# Substitutions in a nanobody against a DUF2116 family Zn-ribbon protein

The starting design is a 126-residue nanobody modelled against a DUF2116 family Zn-ribbon domain-containing protein from Bacteroidota, or possibly one domain of it.

Target: MGDTRKCLECGSEIYGRVDKKFCSDQCRNTYNNRIHADSNAYIRKVNYLLRKNRRILEELLEHTEKDARRVHKSKLTDKGFSFDYYTNIYKTKSNKYYYFSYEYGFTKLDDDYFTVVKREDYLK

Starting nanobody: EVQLLESGGGLVQAGDSLRLSCAASGRSISNYPMGWFRQAPGKEREFVAAIRQKSGKTYYADSVKGRFTISRDNAKNTVYLQMNSLKPEDTAIYYCAAGPEGILLLSDDEENYDYWGQGTQVTVSS

In silico complex, binder last:
């Protein structure tokens, strides 16, 4: 590589060993602390959204005699449901997709309706 | 894929009983939620009964509750609908349906069922 290398944190030029990435211990510690904090915050955000989604789906099934419930999209969005994250997706042989937040999930129907369901094999 | 074939329909008198059978092939139904639907002439198809895999928990339309019983025999790969105290308004083509494998589905919504039989005619004369 070229003779000019820059500190990953402050951008100052680095001299010495080819594997040196920081101009000082101070910059290395600052960089590492920031990266870890950002990663942990993102992980906690995704975990929160997955747990919230699971709770919303669970509550929708609590007052029905049936295992499944047909709901309009607004019942999900009004409670703050996030469509950005799932724990897994199950595709049936008839090409219907079920999206799960842990053991609770949904599939899309026509006209902005959804069927909310619970997964059998997750419960054992 | 699951293939479903209904049988046991026919012409009966009001007050009679009939037992419908739904023979499944291609796959074992042990992990499939199952249901019965019916369609009278000039009407939309309507829910009759559903049965969940394993536990055998059932759900019935109000119009048939207490008169009809859905059951399953996984060893014979067959679902049954026992229809007692039949009325002229029970006249319809009866369809067997299966939902998605491995999903707990005790549902009266036909859109949640993926596989359908050809149907069997039940006619109840007054």
């Amino acid at each position: 590589m070229g003779d000019t290398r820059k500190c990953l944190e402050c951008g100052s030029e680095i001299y010495g060993r080819v594997d040196k990435k920081f101009c000082s211990d101070q910059c290395r510690n600052t960089y590492n602390n920031r990266i870890h904090a950002d990663s942990n915050a993102y992980i906690r955000k995704v975990n929160y959204l997955l747990r919230k989604n699971r709770r919303i789906l669970e509550e929708l099934l609590e007052h029905t005699e049936k295992d499944a419930r047909r709901v309009h999209k607004s019942k999900l969005t009004d409670k703050g449901f996030s469509f950005d994250y799932y724990t897994n997706i199950y595709k049936t042989k008839s090409n219907k997709y079920y999206y799960f937040s842990y053991e609770y999930g949904f599939t899309k129907l026509d006209d902005d309706y959804f069927t909310v369901v619970k997964r059998e094999d997750y419960l054992k | 894929e699951v293939q479903l074939l209904e049988s046991g329909g026919g012409l009966v008198q009001a007050g009679d009983s009939l037992r419908l059978s739904c023979a499944a092939s291609g796959r074992s139904i042990s992990n499939y939620p199952m249901g019965w639907f019916r369609q009278a002439p000039g009407k939309e198809r309507e829910f009759v009964a559903a049965i969940r895999q394993k536990s055998g928990k059932t759900y019935y339309a109000d119009s048939v509750k207490g008169r009809f019983t859905i059951s399953r025999d996984n060893a014979k790969n067959t679902v049954y609908l026992q229809m007692n105290s039949l009325k002229p308004e029970d006249t319809a083509i009866y369809y067997c349906a299966a939902g998605p494998e491995g999903i707990l589905l005790l549902s009266d919504d036909e859109e949640n069922y993926d596989y359908w039989g050809q149907g069997t005619q039940v006619t109840v004369s007054s």

The nanobody's CDR3 lies across target strands carrying Tyr90, Tyr98, Phe100 and Val117, and forms backbone hydrogen bonds with target Lys118 and Glu120. CDR2 reaches the target loops containing Asp67 and Glu120. Residues are numbered sequentially along each chain, without an antibody numbering scheme.

The structures and binding effects described here may be plausible, but all are computed and none measured. Each design is built on and compared with the reference, the best design up to that point.

## Glutamate in place of Gly102, proline in place of Tyr113

In CDR3, Gly102 forms a backbone hydrogen bond with target Glu120, while Tyr113 has no consistent contact. Predicted affinity decreases with these substitutions, and both are dropped. The complex cannot be modelled reliably. Glutamate may be repelled by target Glu120 and Asp121, or proline may distort the loop.

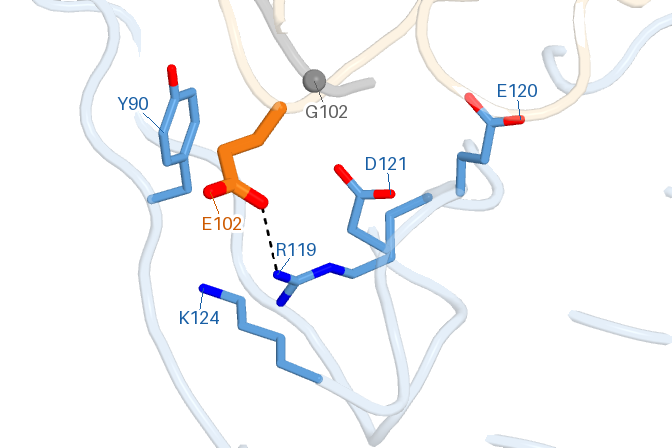
Glutamate in place of Gly102, near target Tyr90, Glu120 and Asp121, with the old side chain gray, the new one orange and target residues blue. Dashes in these pictures mark polar contacts in a single prediction; the text follows the consensus of the predictions, so the two can differ.

## Tyrosine in place of Ser107, glutamate in place of Asp114

Ser107 of CDR3 only grazes target Ala68, while Asp114 hydrogen-bonds to target Ser94 and forms a salt bridge with Lys96. The pair is expected to help, and this design becomes the reference. Tyr107 rests against target Lys66, and Glu114 trades the salt bridge for hydrogen bonds to target Thr92 and the Ser94 backbone. Greater reach at either position could explain the gain.

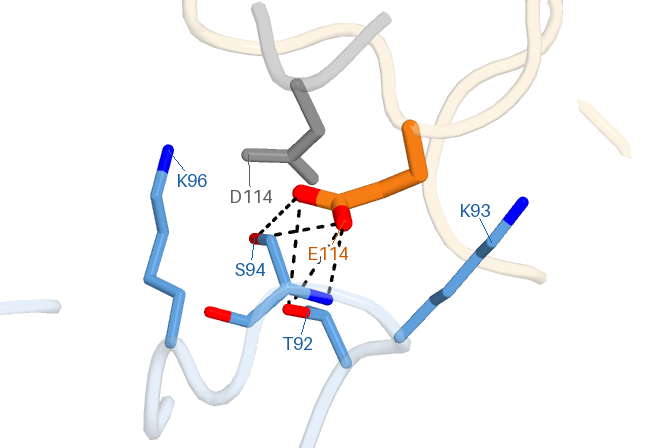
Glutamate in place of Asp114, beside target Thr92, Ser94 and Lys96.

## Asparagine in place of Ser55, isoleucine in place of Leu106

Ser55 of CDR2 brushes target Glu120, and Leu106 of CDR3 lies against target Lys66, Ala68 and Thr115. With both replaced, predicted affinity is essentially unchanged, so the reference stands. Asn55 finds no lasting partner, while Ile106 adds target Arg69 and Arg70. Other CDR2 contacts with target Glu120 rearrange, and gains and losses may cancel.

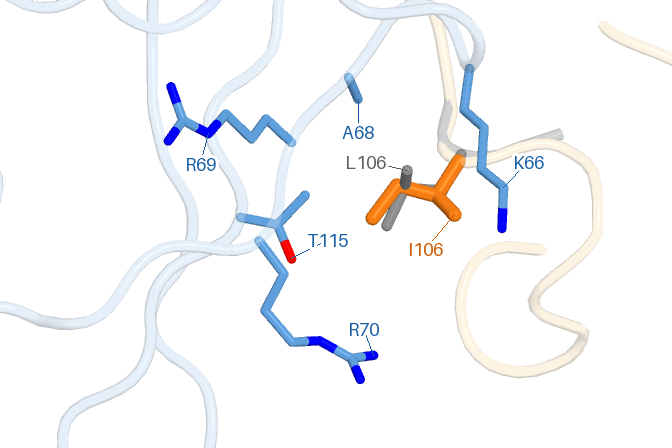
Isoleucine in place of Leu106, among target Lys66, Ala68, Arg69, Arg70 and Thr115.

## Histidine in place of Arg52

Arg52 of CDR2 forms a salt bridge with target Asp67. Histidine here is expected to hurt greatly and is discarded. No dependable binding geometry emerges, leaving the cause uncertain. Histidine is shorter and mostly uncharged, but an awkward fit of its ring may matter more than the missing charge.

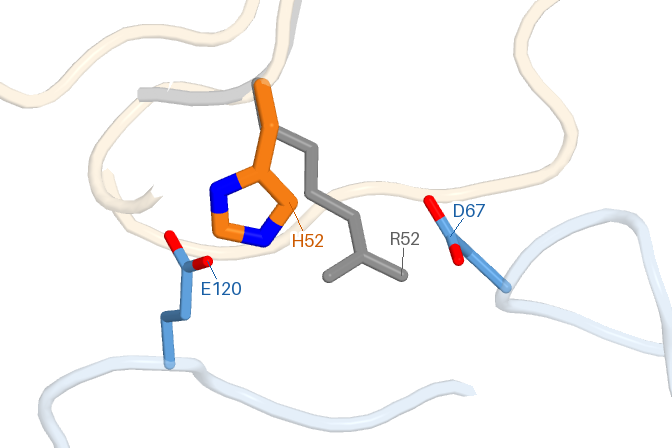
Histidine in place of Arg52, laid onto the earlier design's pose near target Asp67 and Glu120.

## Isoleucine in place of Leu105

Leu105 of CDR3 makes only glancing contact with target Lys66, Asp67, Ala68 and Tyr98. Predicted affinity increases with isoleucine, which joins the reference. It is just as peripheral, so contacts do not explain the gain. Its β-branched side chain may favor an extended backbone in this stretch.

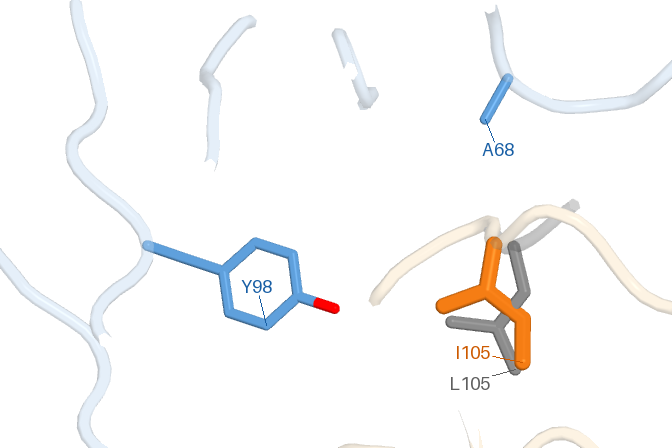
Isoleucine in place of Leu105, near target Ala68 and Tyr98.

## Tyrosine in place of Pro100

Pro100 of CDR3 sits against target Tyr90 and Tyr98. Tyrosine lowers predicted affinity, and proline stays. The new ring also reaches target Thr92, but nanobody Ile103 loses target Tyr98 and nanobody Glu111 loses its backbone hydrogen bond to target Lys96. Proline's compact, rigid ring probably holds the loop in a better shape.

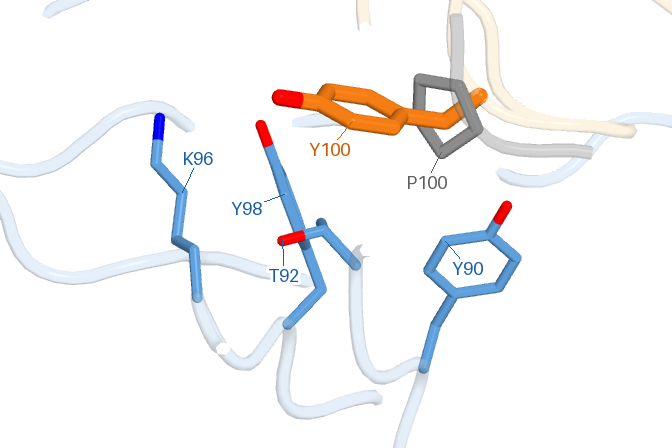
Tyrosine in place of Pro100, with target Tyr90, Thr92, Lys96 and Tyr98.

## Isoleucine in place of Leu106

Leu106, now contacting target Lys66, Ala68, Arg70 and Thr115, is this time replaced alone. The substitution is expected to hurt and is not kept. Ile106 gains target Arg69 but leaves Lys66 and Arg70, and nanobody Tyr107 also loses target Lys66. Since isoleucine was tolerated alongside Asn55 and Leu105, its fit may depend on the surrounding sequence.

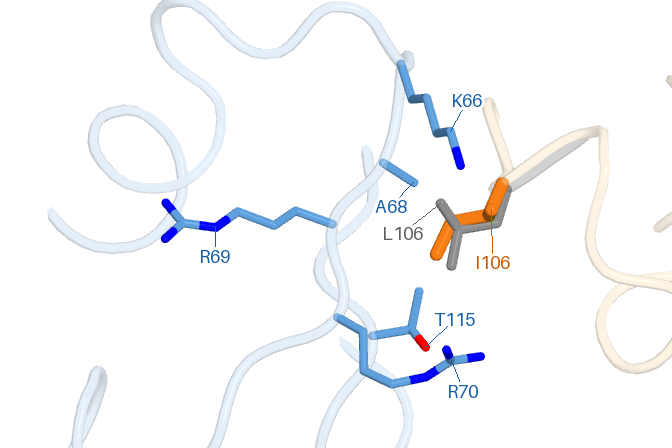
Isoleucine in place of Leu106, with target Lys66, Ala68, Arg69, Arg70 and Thr115.

## Aspartate in place of Gly102, histidine in place of Tyr107

Gly102 bonds to the backbone of target Glu120, and Tyr107 leans on target Lys66. Predicted affinity falls with the two substitutions, leaving the reference as it is. Both contacts survive, although nanobody Leu106 loses target Thr115. An acid at position 102 may again be unwelcome near target Glu120 and Asp121, but histidine could also be responsible.

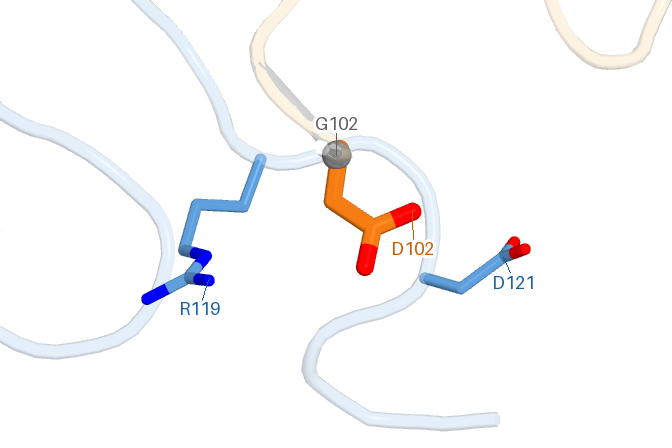
Aspartate in place of Gly102, near target Arg119 and Asp121.

## Lysine in place of Gln53, glycine in place of Pro100

Gln53 of CDR2 lies against target Glu120, and Pro100 against target Tyr90 and Tyr98. A large decrease in predicted affinity rules out this pair. The nanobody cannot be placed with any certainty. Glycine would remove proline's rigidity and nonpolar surface, a plausible cause, although lysine's share is unknown.

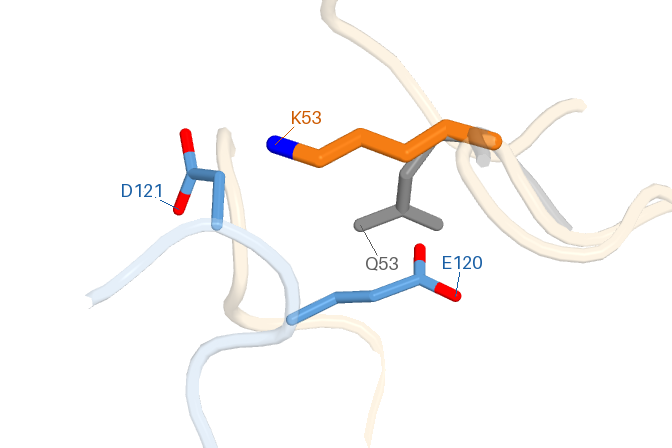
Lysine in place of Gln53, laid onto the earlier design's pose near target Glu120 and Asp121.

## Proline in place of Gln53

Gln53, which contacts target Glu120, is now replaced alone. Proline is expected to help and is carried into the reference. It hardly meets the target, but nanobody Ser55 gains a hydrogen bond to target Glu120. Proline may therefore act indirectly, setting the CDR2 turn so that a neighbor can engage.

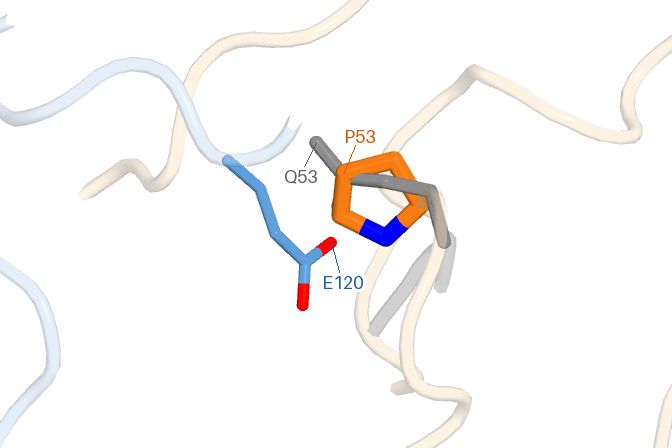
Proline in place of Gln53, near target Glu120.

## Aspartate in place of Asn31

Asn31 of CDR1 hydrogen-bonds to target Asp121. Aspartate makes little difference to predicted affinity and is not adopted. It puts like charges close together, and nanobody Lys54 and Ser55 lose backbone hydrogen bonds to target Glu120. These contacts do not explain the tolerance.

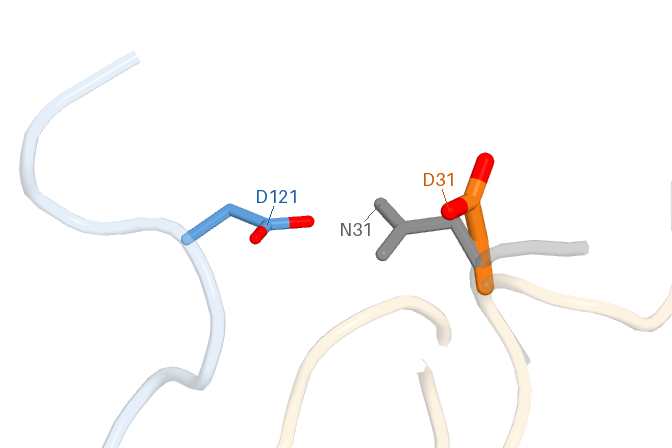
Aspartate in place of Asn31, beside target Asp121.

## Tyrosine in place of Ser55, lysine in place of Glu111

Ser55 hydrogen-bonds to target Glu120, and the backbone of Glu111 in CDR3 bonds to target Lys96. Together the substitutions are expected neither to help nor to hurt, and the reference is retained. Tyr55 lies against target Glu120, while Lys111 only skims target Lys96. Nanobody Arg52 loses its salt bridge, but new hydrogen bonds from nanobody Tyr107 to target Asp67 and nanobody Asn112 to target Lys96 may compensate.

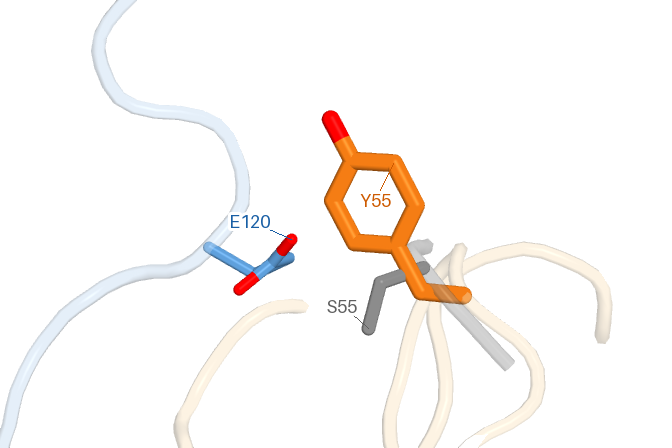
Tyrosine in place of Ser55, beside target Glu120.

## Threonine in place of Arg52

Arg52 pairs with target Asp67 and also contacts Glu120. Predicted affinity holds roughly steady with threonine, and arginine remains in the reference. Thr52 scarcely reaches either acid, so the salt bridge appears dispensable here. The earlier loss with histidine may instead reflect its ring shape or the different reference.

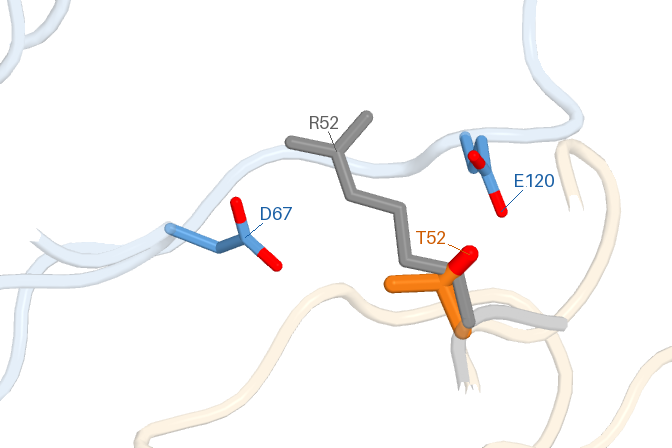
Threonine in place of Arg52, near target Asp67 and Glu120.

## Phenylalanine in place of Ile103, glutamate in place of Asn112

In CDR3, Ile103 nestles among target Tyr90, Tyr98, Phe100 and Val117, while Asn112 lightly contacts target Lys96, Tyr98 and Thr115. Predicted affinity decreases sharply, and neither substitution is kept. Phe103 adds target Arg119 and Glu112 forms a salt bridge with target Arg70, yet nanobody Lys54 loses target Glu120 and Asp121. The larger ring may displace the nanobody, though glutamate's effect cannot be separated.

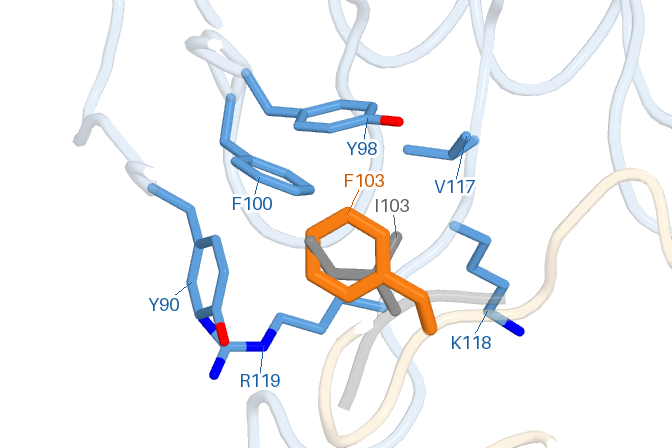
Phenylalanine in place of Ile103, among target Tyr90, Tyr98, Phe100, Val117 and Arg119.

## Phenylalanine in place of Ile105

Ile105 sits at the fringe of target Asp67, Ala68 and Tyr98. Phenylalanine is expected to hurt, so isoleucine stays. The ring makes only faint contacts, and the hydrogen bond to target Lys96 passes from nanobody Glu111 to Asn112. Like leucine, phenylalanine lacks β-branching, which suggests that loop shape matters more here than bulk.

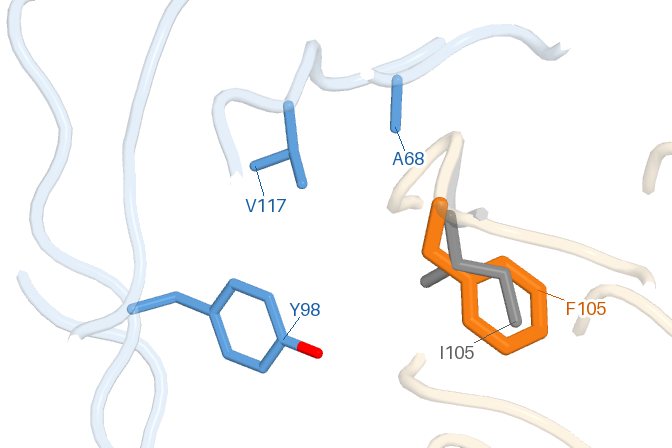
Phenylalanine in place of Ile105, near target Ala68, Tyr98 and Val117.

## Glutamate in place of Leu106

Leu106 rests against target Lys66, Ala68 and Arg70. With glutamate, predicted affinity decreases and the design is set aside. Glu106 gains a salt bridge with target Arg70 but loses Lys66, as the lone isoleucine substitution did. Covering the nonpolar parts of these side chains seems more valuable than pairing charges.

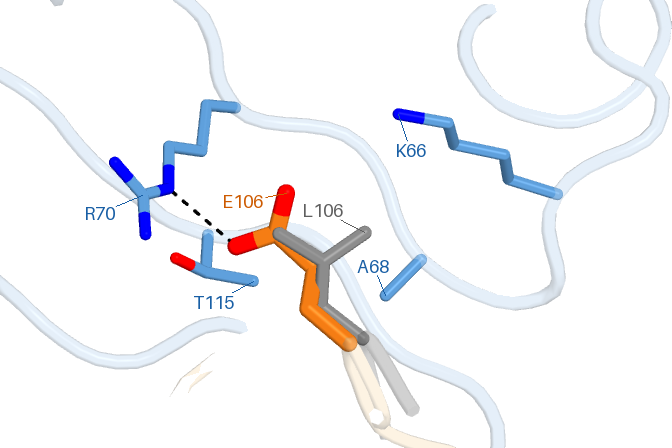
Glutamate in place of Leu106, with target Lys66, Ala68, Arg70 and Thr115.

## The final design and the target's preferences

The best design carries proline in place of Gln53, isoleucine in place of Leu105, tyrosine in place of Ser107 and glutamate in place of Asp114. Its predicted affinity is far above that of the start, and its interface is modelled with confidence.

Final nanobody: EVQLLESGGGLVQAGDSLRLSCAASGRSISNYPMGWFRQAPGKEREFVAAIRPKSGKTYYADSVKGRFTISRDNAKNTVYLQMNSLKPEDTAIYYCAAGPEGILILYDDEENYEYWGQGTQVTVSS

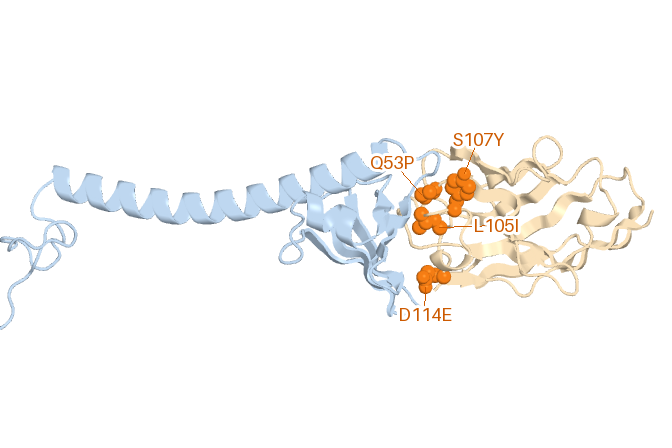
The final complex, with the target pale blue, the nanobody pale orange and side chains that differ from the start as orange spheres.

The predictions favor compact nonpolar side chains, nanobody Pro100 and Ile103, on the target's aromatic patch around Tyr90 and Tyr98. Nanobody Gly102 and Leu104 supply backbone bonds to target Glu120 and Lys118, and Leu106 covers target Lys66, Ala68 and Arg70. At the edges, nanobody Tyr107 against target Lys66 and Glu114 against target Thr92 and Ser94 are favored as a pair. Nanobody Pro53 and Ile105 probably contribute through loop shape, while positions 31, 55 and 111 appear more tolerant.

The predictions disfavor histidine at nanobody position 52, aromatic rings at 100 and 105, and glutamate or, in the later reference, isoleucine at 106. Glycine at 100, acids at 102 and phenylalanine at 103 are suspect, although each appears only with another substitution. Overall, they favor a well-shaped loop with snug nonpolar contacts over added bulk or extra salt bridges.